The target is a nucleotidyltransferase family protein from an Ignavibacteria bacterium.

Target sequence, possibly a single domain: MTEELDTLRRVVGKLEEGGFNYMLTGSMAMGFYSIPRMTRHSDIVIVLSDKDIGKFVRLFEEDFFVDEYMVRESWNSKLMFNIFDKKSLFKIDFIIMQNENYEVLKFERKRRFTFEGFEINVISIEDLIVSKLFWARNSESQSS

Starting nanobody, numbered sequentially along the chain: EVQLVESGGGLVQAGGSLRLSCVASGITISNLLMAWYRQPPGNERDWVATINRDKTQYADSVKGRFTVSRDNAKNTLYLQMNSLEPEDTATYYCWDFYGDIWGQGTLVTVSS

Backbone model:
């Protein structure tokens, strides 16, 4: 198991233990569909309520760099926050799920994979492709 | 142009002390999550200590011997290392969580 996959396994284990609803997206998710990608981070969409931020931080703070103030600020601003594995320095970007129709549909379509002795929720291939098209479009816009 | 520059490394006898400095430019480090890492010769980088606002954490191998602190007026992170052991020999790096920025490192050699 690669260092990146070991980090992901431990993150998913903590999320499942804490009862958080989540799904893997981004380039790491492409690997579960047998699309080889080299990536320096994982992207996870998470359903996170204000009342659960403290629980989230406590689950991760021993083994990961996590900043409660930044999680709360990101929650208020509807932005992303990240954590880093202290051991591997591998980054996990958390995207807080917005209560919008398409975001909810993506979560309803997520798939469950069993991989190297752990289970993980992953964005559907269809929604992953759509997400990649949005990224490509935004990059063109910003490069002008 | 965020930069972190470590200094204060050198050769020291076992049982001795050193204070490492990490001077930040291009970013104000007050209240930010910052960490010290070390890379022993021929080994991977290991986490040493973290400071986040007024909270600190330490690796078990350095608890009670090392203290992380910062001086907001000088925009500088410190690592006070006491009771040094040969196993503490490493290149020490400071790290900025938000920017994911590393310094160049400062070498500490602890002789027996």
């Amino acid at each position: 198991m690669t260092e990146e996959l070991d980090t992901l396994r431990r993150v998913v284990g903590k999320l499942e233990e804490g009862g958080f609803n989540y799904m893997l997206t981004g380039s790491m998710a492409m690997g579960f569909y047998s699309i080889p990608r080299m990536t320096r981070h994982s992207d996870i969409v998470i359903v996170l309520s204000d009342k659960d931020i403290g629980k989230f931080v406590r689950l991760f703070e021993e083994d990961f760099f996590v900043d409660e103030y930044m999680v709360r600020e990101s929650w208020n601003s509807k932005l992303m926050f990240n954590i880093f594995d202290k051991k591997s320095l591998f980054k996990i970007d958390f995207i807080i799920m917005q209560n919008e129709n398409y975001e909810v549909l993506k979560f309803e379509r997520k798939r469950r994979f069993t991989f190297e002795g752990f289970e993980i929720n992953v964005i559907s291939i269809e929604d992953l492709i759509v997400s990649k098209l949005f990224w490509a479009r935004n990059s063109e816009s910003q490069s002008s | 142009e965020v930069q972190l520059v470590e200094s204060g490394g050198g050769l020291v006898q076992a049982g001795g002390s050193l204070r490492l400095s990490c001077v930040a430019s291009g970013i104000t480090i007050s209240n930010l999550l910052m960490a010290w890492y070390r890379q022993p010769p021929g080994n991977e980088r290991d986490w040493v200590a973290t400071i986040n606002r007024d909270k600190t954490q330490y690796a078990d191998s350095v608890k009670g011997r090392f203290t992380v602190s910062r001086d907001n007026a000088k925009n500088t992170l410190y690592l006070q290392m006491n009771s040094l052991e040969p196993e503490d020999t490493a290149t020490y790096y400071c790290w900025d969580f938000y920017g994911d920025i590393w310094g160049q490192g400062t070498l500490v050699t602890v002789s027996s």

The structures and changes in binding described here are all predictions, and none has been measured.

The first mutant, L33I, ranks worse than the starting design. Leu33, in the binder's CDR1, lies against target Phe65, and with isoleucine there the complex cannot be modelled reliably. Moving the branch closer to the backbone may spoil the fit in this background, but there are no dependable new contacts to check that against.

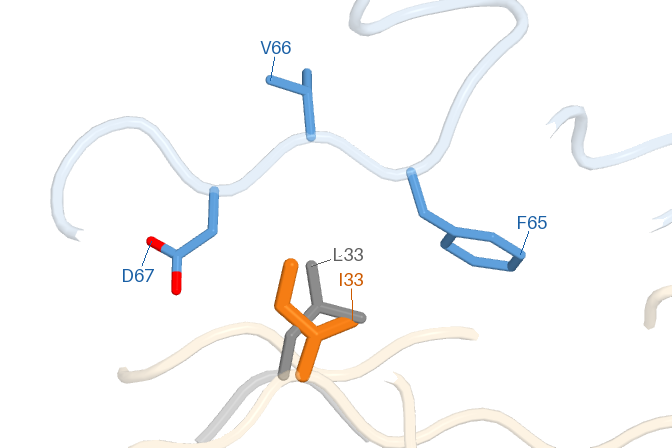
L33I is shown with the old side chain in gray, the new one in orange, and target Phe65, Val66 and Asp67 in blue. Here and below, any dashes link polar atoms that lie close in one sampled model; the text follows the consensus of the predictions, so the two can differ.

T50D, in CDR2, scores far above the starting design. Aspartate keeps the contact that Thr50 makes with target Phe65 and adds a salt bridge to target Lys86. The likely benefit is a negative charge beside that lysine at almost no cost in space. This becomes the best design so far, and Asp50 is carried forward.

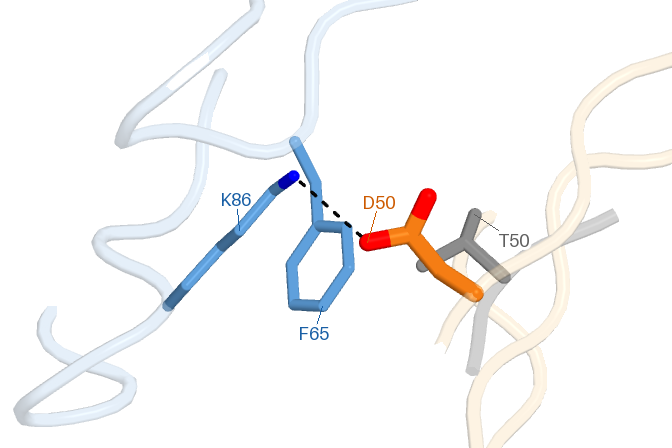
T50D is shown beside target Phe65 and Lys86.

On that background, N52T is predicted to be harmful. Binder Asn52 only grazes target Val66 and Asp67, and threonine makes no lasting contact at all. So small a difference hardly explains the result, though asparagine may help to shape CDR2. Asn52 stays.

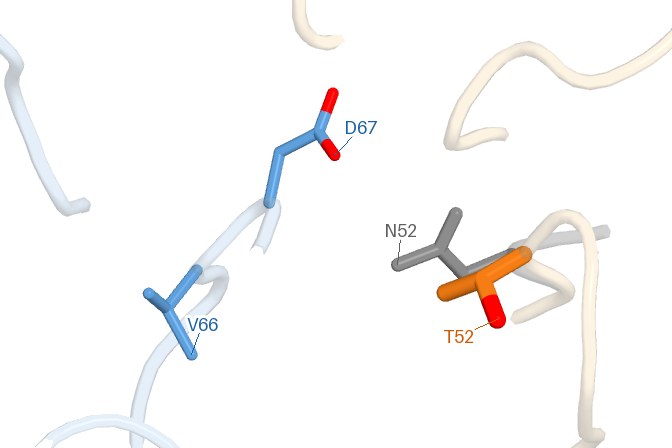
N52T is shown near target Val66 and Asp67.

K55H+Q57I+F97L scores below the best design so far. His55 loses the salt bridge that binder Lys55 makes with target Glu61. Ile57 rests against that glutamate but cannot replace the hydrogen bonds from Gln57 to its backbone and to target Lys86. In CDR3, Leu97 still meets target Phe65 and Phe84 but, unlike Phe97, misses Asp67 and Met70. Binder Trp95 and Asp100 also leave target Phe84, with Trp95 picking up target Leu89. Any of these losses could contribute.

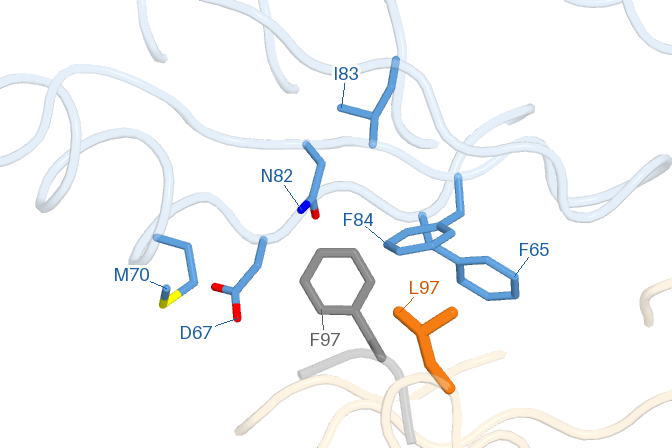
F97L is shown among target residues including Phe65, Asp67, Met70 and Phe84.

L33Y+D50Y+F97P is expected to hurt a great deal. The replaced binder residues all touch target Phe65, and the mutant has no trustworthy placement on the target. The tyrosines may crowd that ring, Tyr50 lacks the charge to pair with target Lys86, and proline may distort CDR3. These effects cannot be separated here.

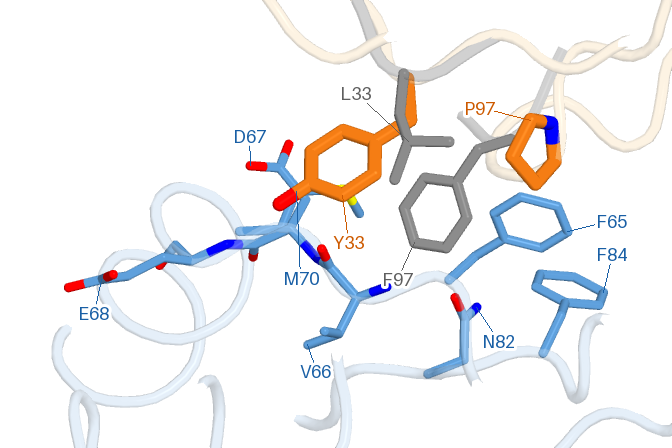
F97P and L33Y are laid onto the earlier design's pose, near target Phe65, Asp67, Met70 and Phe84.

D54Y+Q57F+D100E is expected to help. Binder Phe57 gives up the glutamine's hydrogen bonds and lies against target Glu61 and Glu62, whose methylene groups can offer a ring some nonpolar surface. Glu100 keeps the aspartate's contact with target Phe84 and, being a carbon longer, reaches target Lys91 for a salt bridge. Binder Trp95 also gains target Leu89, while position 54 has no consistent contact before or after. No single mutation can be credited, and all three join Asp50 in the best design so far.

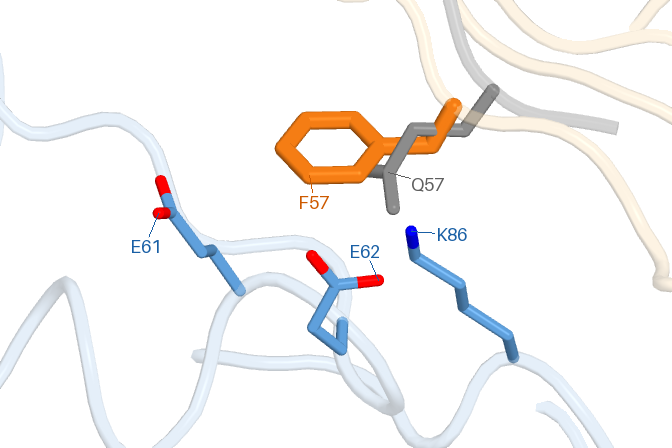
Q57F is shown with target Glu61, Glu62 and Lys86.

Against this new background, D50L+R53Q+F97L ranks far worse. No convincing complex emerges, so only the old contacts offer clues. The binder gives up the charge that pairs with target Lys86, the arginine resting on target Tyr69, and a ring touching target Phe65 and Phe84. Given the earlier gain from Asp50, its removal is a reasonable suspect, though perhaps not the only one.

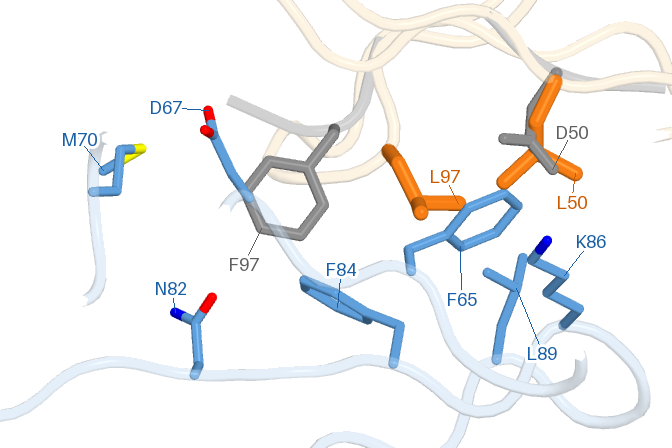
F97L and D50L are overlaid on the earlier design's pose, with target Phe65, Phe84 and Lys86 among the residues drawn.

L33I, now made in the best design so far, is predicted to be harmless. Isoleucine keeps the leucine's contact with target Phe65 and also reaches Val66 and Asp67 in the same loop, to no evident advantage, so Leu33 stays. Since this mutation ranks worse in the starting design, its effect seems to depend on context, and the improved interface may absorb a small change of shape more easily.

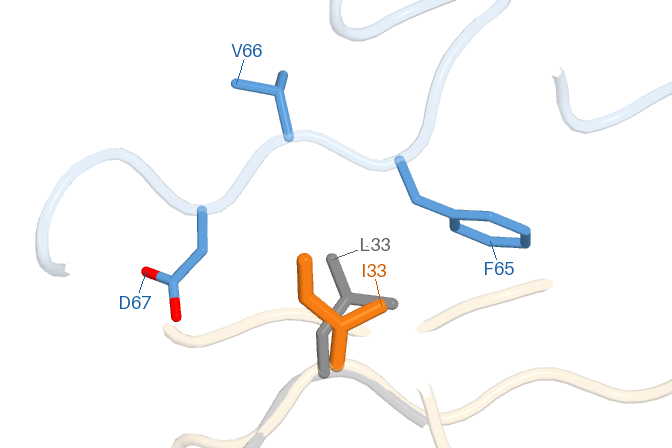
L33I is shown against target Phe65, Val66 and Asp67.

With F57S, the binder scores below the best design so far. Serine is too small to cover target Glu61 and Glu62 as the ring does, and it only brushes target Lys86. Binder Lys55 also stops packing against Glu61. This suggests that the bulk of Phe57 is useful, although it does not isolate any advantage over the original glutamine.

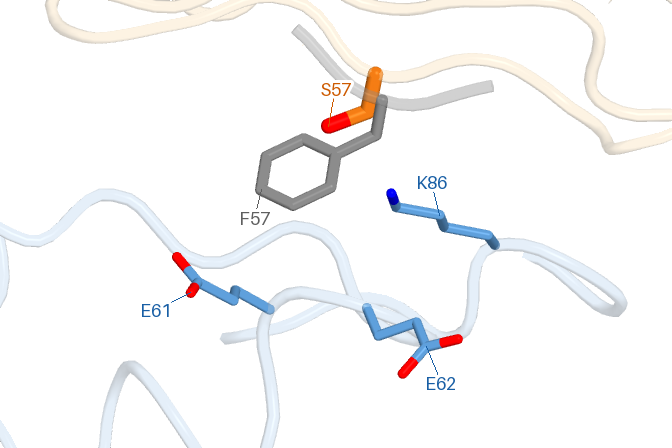
F57S is shown next to target Glu61, Glu62 and Lys86.

A35E+D50N+N52D is predicted to be very harmful, and its position on the target is uncertain. Binder Ala35 sits against target Phe65, where a glutamate would probably be both cramped and poorly solvated. Asn50 keeps the shape of aspartate without the charge that suits target Lys86, and Asp52 brings a charge to a site that skims target Val66. How the cost divides among them is unknown.

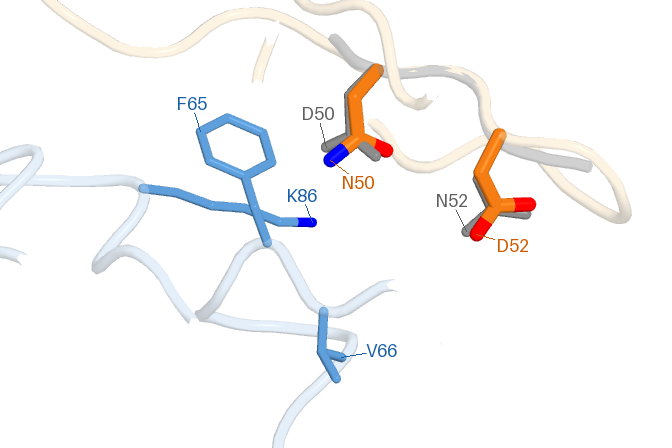
D50N and N52D are placed on the earlier design's pose, beside target Phe65, Val66 and Lys86.

L33I+D50W+N52Y ranks far worse than the best design so far and yields no reliable binding geometry. Because L33I alone is tolerated in this background, suspicion falls on the CDR2 mutations. Tryptophan removes the partner of target Lys86 and may crowd target Phe65, while tyrosine may not fit where Asn52 approaches target Val66.

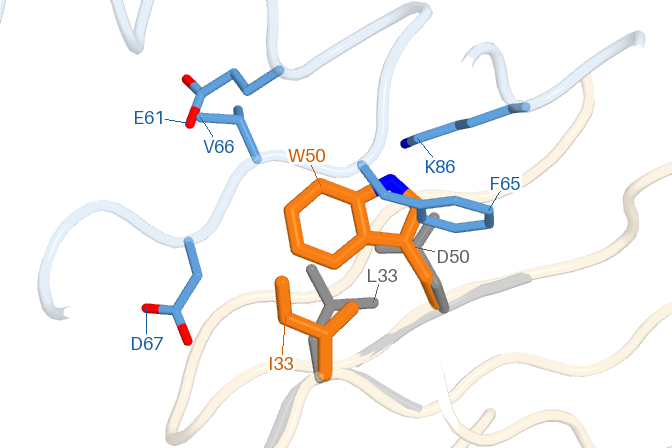
L33I and D50W are laid onto the earlier design's pose, near target Phe65, Val66, Asp67 and Lys86.

Y98L leaves the ranking about where it is. Tyr98, in the binder's CDR3, leans on target Met70, whereas leucine makes only glancing contact with it. Elsewhere, binder Tyr54 comes to rest on target Glu68. Either the Met70 contact contributes little or the new one offsets it. Tyr98 is retained.

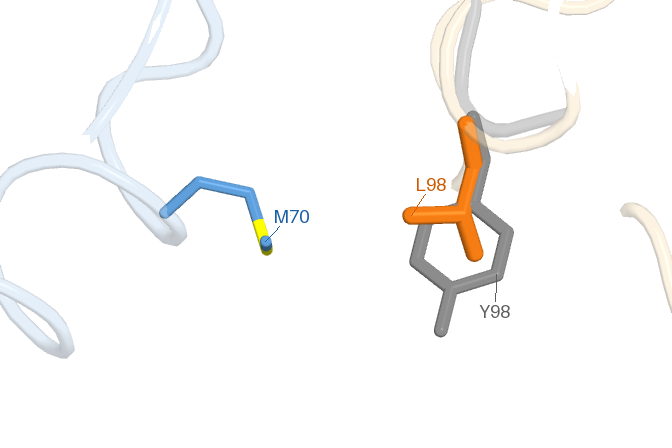
Y98L is shown with target Met70.

L33R+R53Y+E100V scores far below the best design so far. Binder Arg33 still touches target Phe65 and adds a hydrogen bond to the backbone of target Val66, but it brings a positive charge close to target Lys86. Tyr53 loses the arginine's contact with target Tyr69, and Val100 holds neither target Phe84 nor Lys91. Binder Trp47 and Trp95 also come away from Phe65 and Phe84, respectively. Repulsion and looser aromatic packing plausibly outweigh the new hydrogen bond.

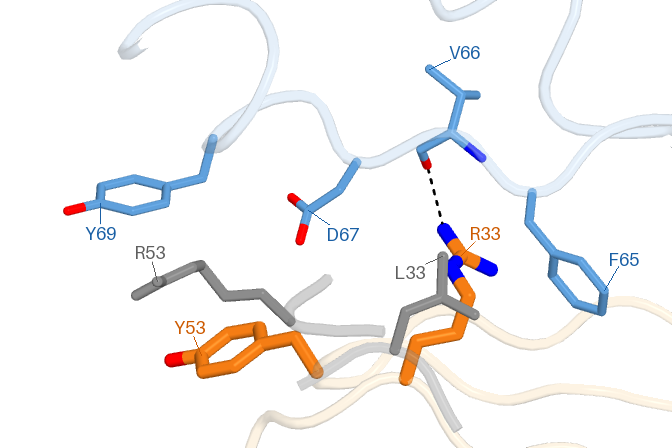
L33R and R53Y are shown with target Phe65, Val66, Asp67 and Tyr69.

L33E+K55E+E100G is expected to hurt badly. There is no dependable model of this complex, but each mutation has a possible cost. Glu33 puts a charge where leucine covers target Phe65, Glu55 turns an attraction to target Glu61 into a likely repulsion, and Gly100 has no side chain to offer target Phe84 or Lys91.

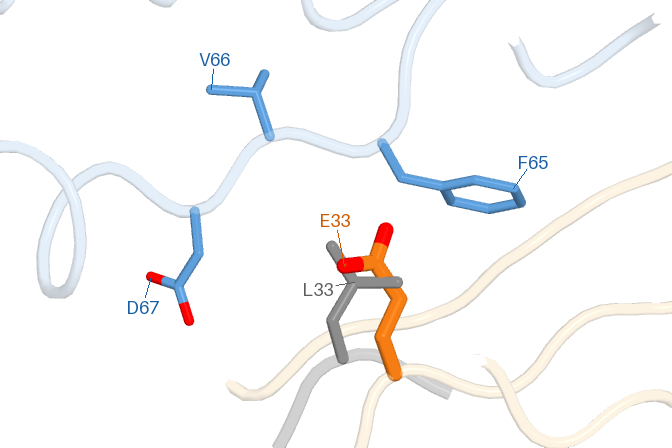
L33E is shown beside target Phe65, Val66 and Asp67.

The mutant R53N+F57I+F97Y ranks far worse, with no well-defined arrangement on the target. Asn53 may be too short to reach target Tyr69, and Ile57 lacks the flat face that phenylalanine presents to target Glu61 and Glu62. Tyr97 adds a hydroxyl near target Phe65 and Phe84, which could be costly if buried without a partner. Which matters most remains open.

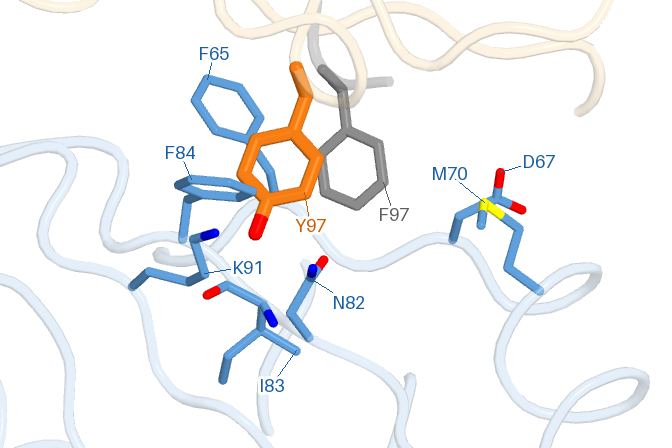
F97Y is overlaid on the earlier design's pose, among target residues including Phe65, Asn82 and Phe84.

A35L+N52V+Y98S is predicted to be strongly harmful, and the binder cannot be placed with confidence. Leucine may overfill the space between binder Ala35 and target Phe65. Val52 branches next to the backbone, like the threonine that ranks worse there, and Ser98 removes the ring that meets target Met70. The tolerance of Y98L points toward the other mutations, but serine is much smaller than leucine and cannot be excused.

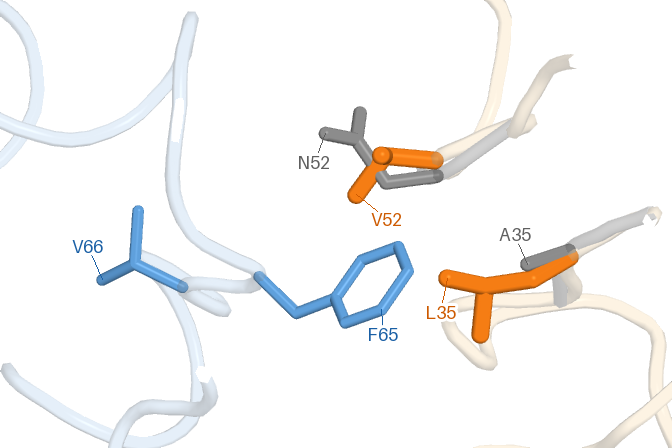
N52V and A35L are set on the earlier design's pose, next to target Phe65 and Val66.

D50T+F57Q+E100M scores far below the best design so far. Binder Thr50 and Gln57 resume their starting contacts, the first with target Phe65 and the second through hydrogen bonds to target Lys86 and the Glu61 backbone. Met100 stays against target Phe84. The salt bridges to target Lys86 and Lys91 are gone, as is the packing of binder Phe57 and Lys55 against Glu61. The result for T50D alone suggests that reversing it accounts for much of the drop.

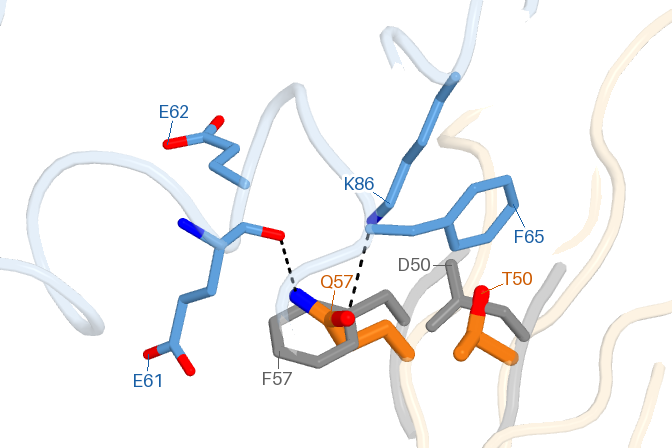
F57Q and D50T are shown with target Glu61, Glu62, Phe65 and Lys86.

E100L is predicted to be harmless, ranking about level with the best design so far. Leucine keeps the contact with target Phe84 and loses the salt bridge to target Lys91. That bridge therefore looks dispensable, perhaps because water competes for it or because nonpolar packing makes up the difference. With nothing gained, Glu100 stays.

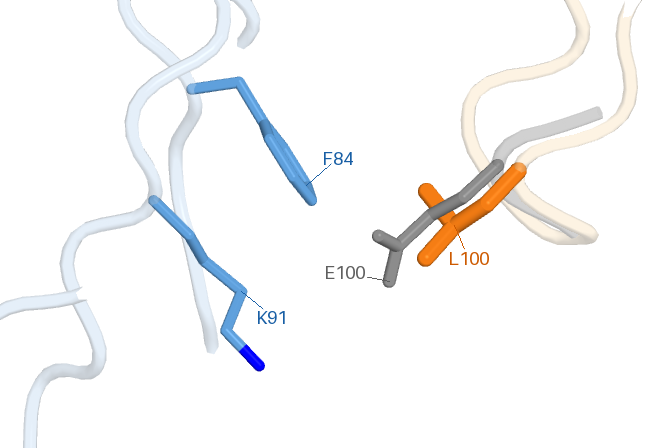
E100L is shown beside target Phe84 and Lys91.

The best design overall is T50D+D54Y+Q57F+D100E, which ranks far better than the start and has a confidently predicted interface.

Its sequence is: EVQLVESGGGLVQAGGSLRLSCVASGITISNLLMAWYRQPPGNERDWVADINRYKTFYADSVKGRFTVSRDNAKNTLYLQMNSLEPEDTATYYCWDFYGEIWGQGTLVTVSS

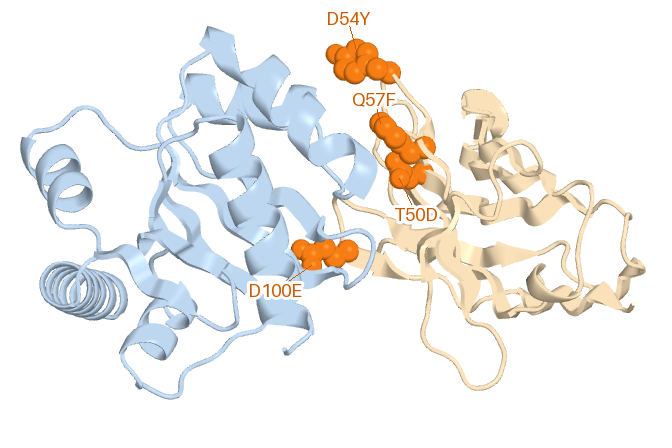
The whole final complex is shown with the target in pale blue, the binder in pale orange, and the side chains that differ from the start as orange spheres.

The predictions favor a binder that wraps target Phe65, Phe84 and Leu89 in a largely nonpolar, aromatic surface. Binder Leu33, Ala35, Tyr37, Trp47, Trp95 and Phe97 surround Phe65. Trp95 and Phe97 extend to Phe84, while Tyr37, Trp95 and Trp102 cover Leu89. The safest choices are an aliphatic residue at 33, a small one at 35 and phenylalanine at 97, although the latter two positions are changed only in combinations, and Tyr37 and these tryptophans are never varied.

The clearest single preference is for aspartate at binder position 50, paired with target Lys86. Nearby in the binder, the predictions favor phenylalanine at 57 against target Glu61 and Glu62, and asparagine at 52 despite its light contact. With less direct support, they favor Lys55 opposite target Glu61 and Arg53 on target Tyr69. There is more freedom at binder position 98, which accepts tyrosine or leucine, and at 100, where glutamate or leucine can meet target Phe84.

The changes to avoid, judging mostly from combined mutations, are removing the charge at binder position 50, shrinking 57 to serine, putting charge or extra bulk at 33 or 35, and setting like charges beside target Lys86 or Glu61.